The starting design is an 89-residue minibinder that sets its strands and loops against a fungal protein containing a PRELI-like domain.

Target sequence: MVKFYQHTSSFEHAWDNVTYAFWLRYPNPFASHVVGCDVIDRQVDPETGVLRTTRLILKQGVLPRWGRHLIKNSDAYIIEESEVDPRTQTMVTRTKNLNHVRVMQVEETQIFTVHPENPKWTQVKTEARIISELRWGLTGRVESFGINKFMDNSVRARKGMAHILERLRQNAALAGTPVVGAATTPADC

Starting binder: MLDDKLVKVPRDFKLTEKKALKFARKFAKELGVKEKPKLVKTEESDFDGYRYIFKIKLNGEKKFIKVSPQKGKNGASVSLFVIDEQYVN

The binder's strands meet a target helix carrying Asn148, Met151, Asp152, Val155 and Arg156. Around this center, binder loops reach the target's strand at Tyr5 and His7, its loop at Ser32, and a patch around Pro64. All structures and binding changes here come from a model's predictions, not from measurements. Each candidate is built on the best design so far, called the reference.

## Candidate 1: across the strands

The first replacements are p.Asp48Gln, p.Lys66Asn, p.Gln70Ile and p.Phe81Trp. Binder Asp48 and Lys66 form salt bridges with target Arg65 and Asp152, respectively. Gln70 hydrogen-bonds to the target helix, and Phe81 nestles among target Tyr5, His7, Met151 and Val155.

Looking at this set, the predicted binding verdict is strongly unfavorable. No reliable pose emerges. Removing charged partners may contribute, but no single replacement can be blamed.

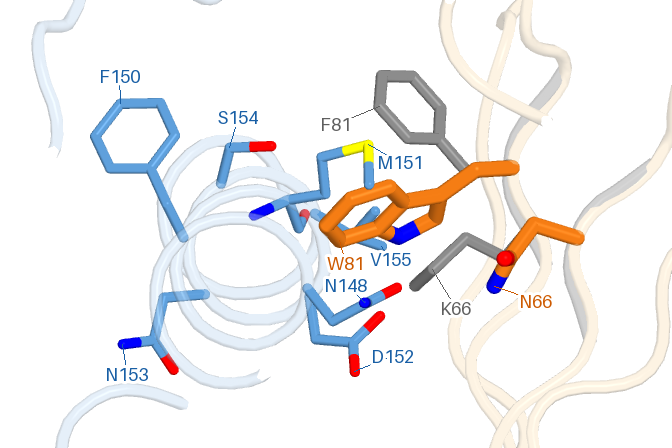
Replacements p.Phe81Trp and p.Lys66Asn are overlaid on the reference pose near target Met151 and Asp152, with old side chains gray, new ones orange and target residues blue. The close-ups each come from a single predicted structure, whose polar contacts are dashed; the text counts only contacts that most of the models share.

## Candidate 2: position 72

In the binder's fourth strand, p.Gly72Tyr adds a ring where glycine has no lasting target contact.

Probably, going by the prediction, this leaves the binder holding the target far less tightly. Its placement becomes uncertain, and the contacts do not explain why.

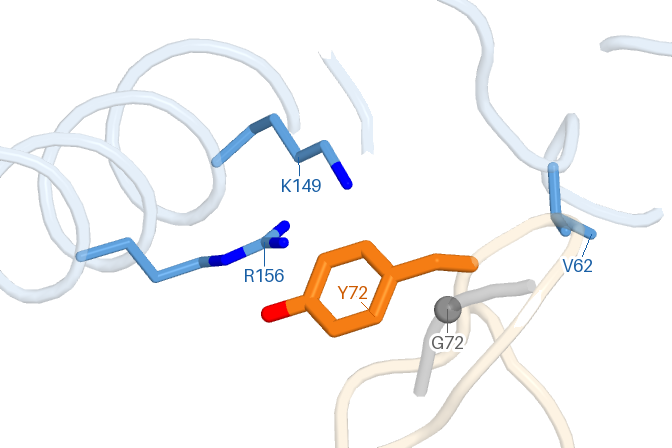
Replacement p.Gly72Tyr is shown with target Val62, Lys149 and Arg156.

## Candidate 3: positions 47 and 71

Next come p.Phe47Leu and p.Lys71Gly. The binder's loop residue Phe47 rests against target Val62, Leu63, Pro64 and Phe145, while Lys71 has no regular partner.

With these replacements, the binder is predicted to bind less readily, and its pose is unresolved. Leucine may cover the patch less well, or glycine may loosen the fourth strand.

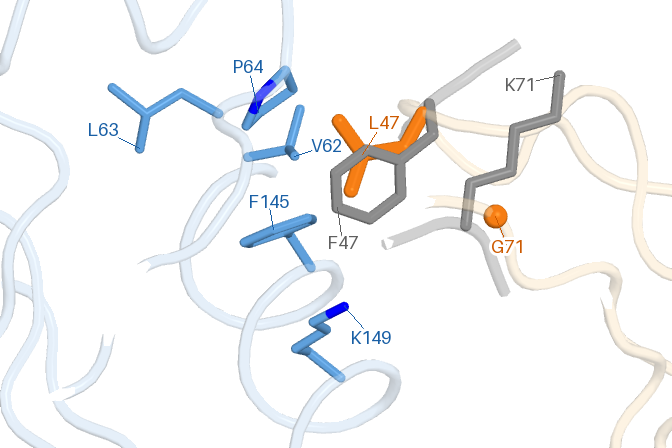
Replacements p.Phe47Leu and p.Lys71Gly appear with target Val62, Pro64 and Phe145.

## Candidate 4: positions 6 and 46

This candidate combines p.Leu6Pro and p.Asp46Met. Binder Leu6 touches target Phe30, Val155 and Arg156. Binder Asp46 hydrogen-bonds to target Trp66 and leans on Phe145.

Modelling the pair suggests much poorer binding, with no dependable pose. Proline lacks a backbone amide hydrogen and could disrupt the first strand, though methionine may also contribute.

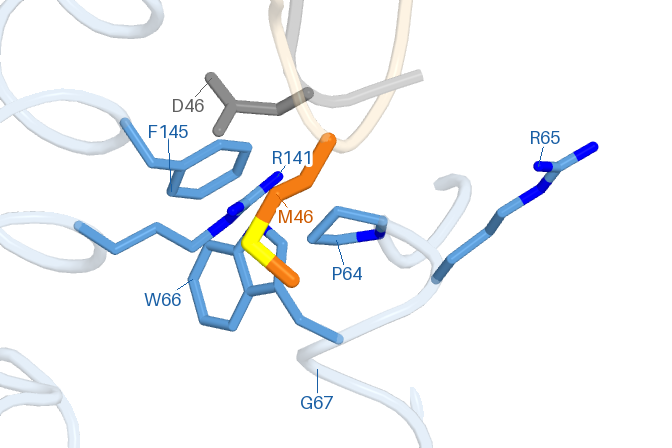
Replacement p.Asp46Met is overlaid on the reference pose near target Trp66 and Phe145.

## Candidate 5: position 46

Here p.Asp46Tyr alone changes the second-strand aspartate beside target Trp66 and Phe145.

My guess, from the prediction, is that it greatly weakens binding. The model cannot place the binder with confidence. This spot may prefer a small, acidic hydrogen-bond acceptor to a bulky ring.

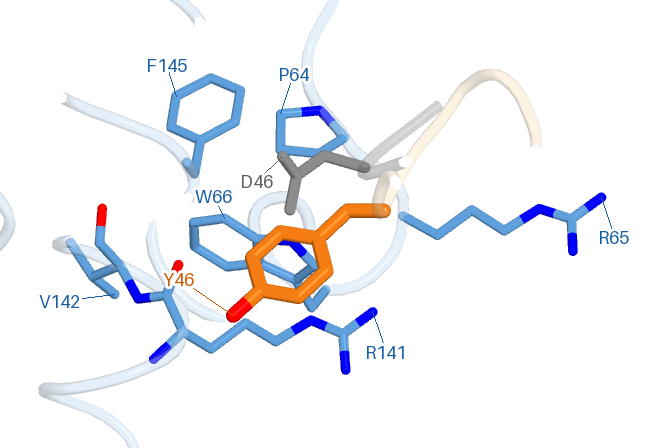
Replacement p.Asp46Tyr is overlaid on the reference pose near target Trp66, Arg141 and Phe145.

## Candidate 6: positions 72 and 74

Consider p.Gly72Tyr together with p.Asn74Asp. Binder Gly72 has no steady partner, and loop residue Asn74 hydrogen-bonds to target Ser32.

Relative to the reference, still the starting design, predicted affinity is raised, and both replacements carry forward. Tyr72 lies against target Arg156, which loses its hydrogen bond to binder Gln70, while Asp74 keeps the bond to target Ser32. Since tyrosine alone fares badly, its effect seems to depend on its surroundings.

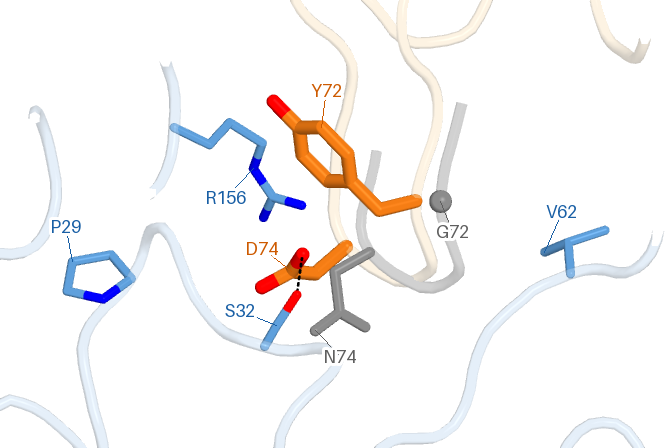
Replacements p.Asn74Asp and p.Gly72Tyr appear with target Ser32 and Arg156.

## Candidate 7: position 74

Replacement p.Asp74Lys reverses the charge of the binder residue bonded to target Ser32.

Looking at this reversal, the computed binding verdict is strongly unfavorable. Lysine finds no lasting contact, suggesting that the serine is better met by a short hydrogen-bond acceptor.

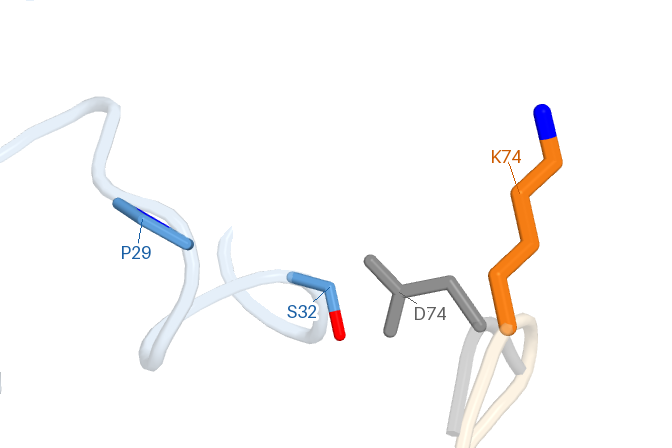
Replacement p.Asp74Lys is shown with target Pro29 and Ser32.

## Candidate 8: hydrophobic side chains

This set comprises p.Lys5Trp, p.Lys8Val, p.Asp46Trp and p.Tyr87Leu. Binder Lys5 grazes target Val155, Lys8 meets target Phe30, and Asp46 bonds to target Trp66. Binder Tyr87 rests on target Tyr5 and Ile147 and hydrogen-bonds to the Gln6 backbone.

Probably, the model indicates, the binder now holds on far less tightly. No clear pose remains. Another ring at position 46 echoes candidate 5, but its effect is not isolated.

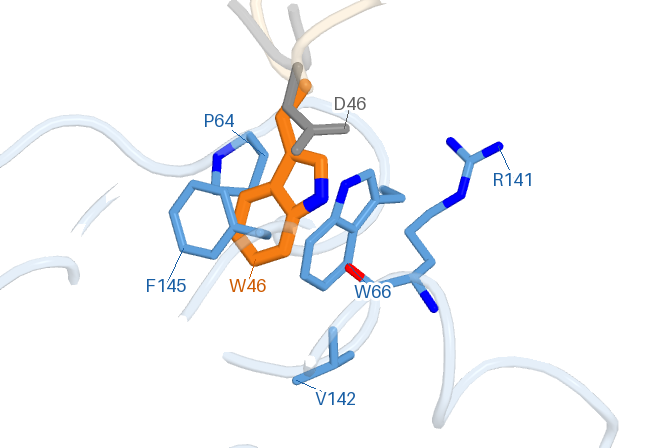
Replacement p.Asp46Trp is overlaid on the reference pose near target Trp66 and Phe145.

## Candidate 9: position 6

Replacement p.Leu6Glu puts a charge where leucine sits among target Phe30, Val155, Arg156 and Lys159.

So changed, the binder is expected to bind far less readily. Glutamate forms salt bridges with target Arg156 and Lys159 but gives up Phe30 and Val155, and binder Lys66 slips off target Met151. The new charge pairs apparently cannot repay the lost hydrophobic packing.

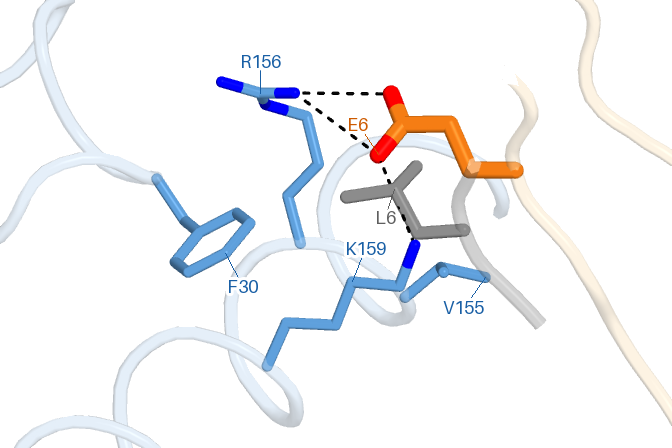
Replacement p.Leu6Glu appears with target Phe30, Val155, Arg156 and Lys159.

## Candidate 10: positions 51 and 68

Replacements p.Arg51Val and p.Ser68Arg alter strand residues that hydrogen-bond to target Asn148 and Asp152, respectively.

Modelling them suggests much poorer binding, without a trustworthy pose. Valine's side chain cannot hydrogen-bond, and arginine may crowd the space serine occupies. Either could matter.

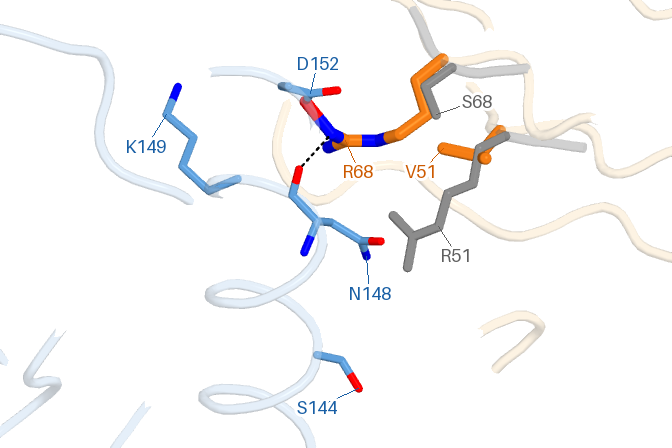
Replacements p.Ser68Arg and p.Arg51Val appear with target Asn148 and Asp152.

## Candidate 11: position 47

Replacement p.Phe47Tyr adds a hydroxyl to the ring touching target Val62, Leu63, Pro64 and Phe145.

My reading of the prediction is that binding is about unchanged, so the reference stays. Tyrosine keeps the packing and adds hydrogen bonds with target Val62, Arg65 and Lys149. These may merely replace bonds to water.

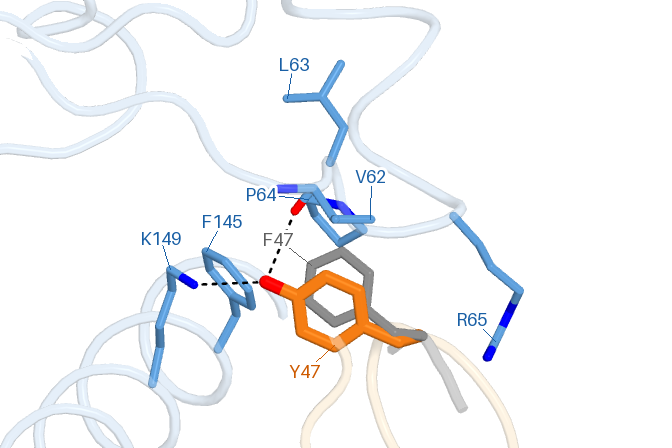
Replacement p.Phe47Tyr is shown with target Val62, Arg65 and Lys149.

## Candidate 12: position 44

Consider p.Glu44Asp, which shortens a second-strand side chain with no persistent target contact.

Relative to the reference, computed affinity is raised, and the replacement is kept. Asp44 forms a salt bridge with target Arg65, and binder Asp46 gains one with target Arg141. The shorter side chain probably positions the same charge better.

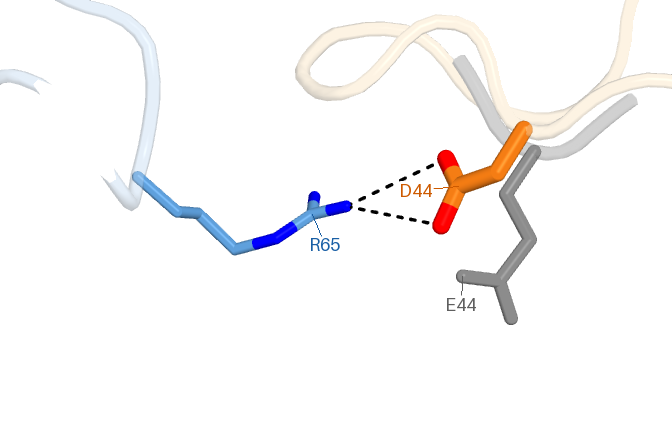
Replacement p.Glu44Asp is shown with target Arg65.

## Candidate 13: position 66

Replacement p.Lys66Arg changes the fourth-strand lysine that touches target Asn148 and Met151 and pairs with Asp152.

Here the predicted binding verdict is favorable, and Arg66 joins the reference. It retains the salt bridge and the contact with target Met151, and hydrogen-bonds to both the side chain and backbone of Asn148. Arginine's broad, charged tip likely serves several partners at once.

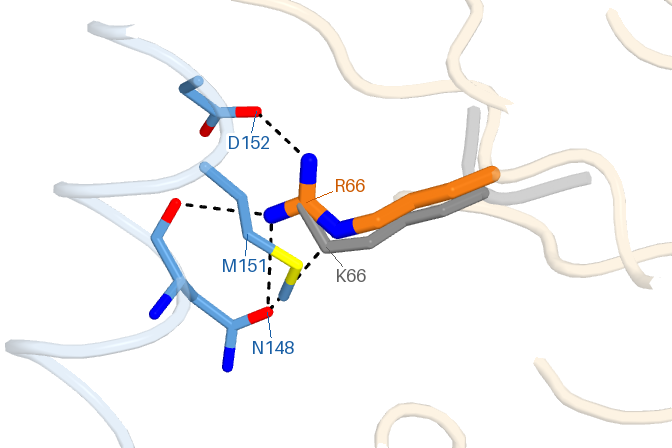
Replacement p.Lys66Arg appears with target Asn148, Met151 and Asp152.

## Candidate 14: positions 51 and 74

This candidate pairs p.Arg51Leu with p.Asp74Asn. The outgoing residues hydrogen-bond to target Asn148 and Ser32, respectively.

Probably, the pair leaves the modelled binder less tightly bound. Leu51 only brushes target Asn148, which bonds to binder Glu43 instead, while Asn74 still bonds to target Ser32. Losing arginine seems the likelier cause, though it is not tested alone.

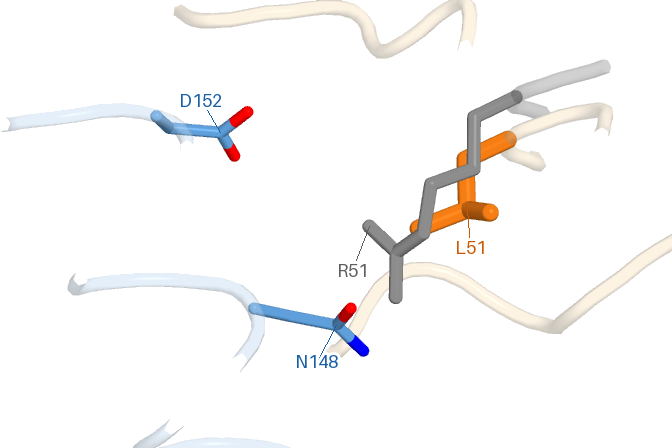
Replacement p.Arg51Leu is shown with target Asn148 and Asp152.

## Candidate 15: first strand and loops

The replacements are p.Asp4Glu, p.Lys8Ile, p.Phe47Asp and p.Asp74Asn. Binder Asp4 pairs with target Arg158, and Lys8 currently has no steady partner. Phe47 covers target Val62 through Pro64, and Asp74 bonds to target Ser32.

With this set, the binder is predicted to bind more readily, and all four carry forward. Asp47 trades hydrophobic packing for salt bridges with target Arg65 and Arg68. Glu4 keeps its bridge and also lies along target Arg158, Ile8 grazes target Phe30, and Asn74 adds a bond to the backbone of target Pro29. Better charge matching may help, but the credit belongs to the set.

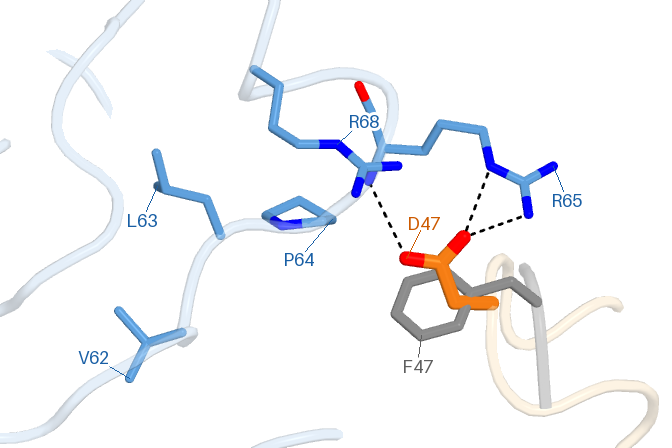
Replacement p.Phe47Asp appears with target Pro64, Arg65 and Arg68.

## Candidate 16: arginines and rings

Here p.Arg51Gly and p.Arg66Glu accompany p.Phe81Trp and p.Tyr87Phe. Both binder arginines touch target Asn148, and Arg66 pairs with target Asp152. Both rings span the target's helix and its strand at Tyr5.

Modelling this combination suggests much poorer binding, so it is dropped. The pose is uncertain. Glutamate could repel target Asp152, though the other replacements may matter too.

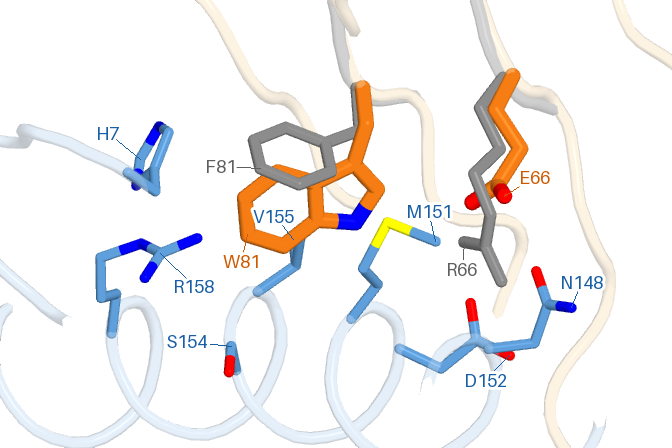
Replacements p.Phe81Trp and p.Arg66Glu are overlaid on the reference pose near target His7, Met151 and Asp152.

## What the target wants

Candidate 15 is the best design, with a confidently modelled interface and far better predicted binding than the start. It carries p.Asp4Glu, p.Lys8Ile, p.Glu44Asp, p.Phe47Asp, p.Lys66Arg and p.Gly72Tyr, with position 74 back to asparagine.

Final binder: MLDEKLVIVPRDFKLTEKKALKFARKFAKELGVKEKPKLVKTEDSDDDGYRYIFKIKLNGEKKFIRVSPQKYKNGASVSLFVIDEQYVN

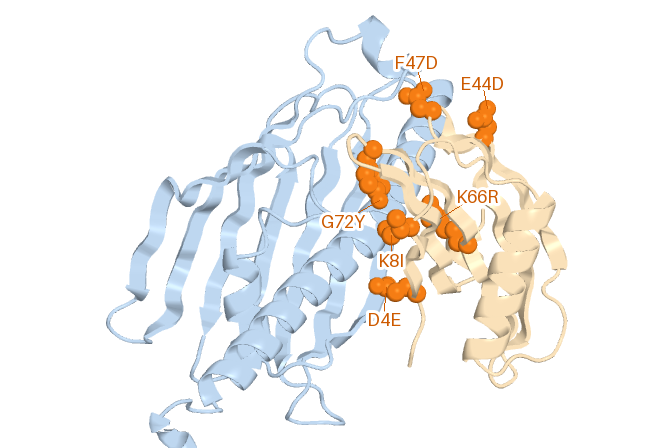
The final complex shows the target in pale blue and the binder in pale orange, with side chains that differ from the start as orange spheres.

The predictions favor hydrophobic contacts flanking a polar center. Binder Leu6, Phe81 and Tyr87 cover target Phe30, Val155, Met151 and Tyr5, although only Leu6 is tested alone. At the center, arginine is preferred to lysine at binder position 66, and it joins Arg51, Ser68 and Ser79 in engaging target Asn148 and Asp152.

At the edges, the favored design offers aspartates at 44 and 46 through 48 to a basic target surface that includes Arg65, Arg68 and Lys149. It also places an acid at 4 by target Arg158 and a short hydrogen-bond acceptor at 74 by target Ser32. Binder Tyr72 can cover target Arg156, but fares poorly when introduced alone.

The predictions argue against bulk at 46, an acid at 6 and lysine at 74. More tentatively, they discourage removing the positive side chains at 51 and 66.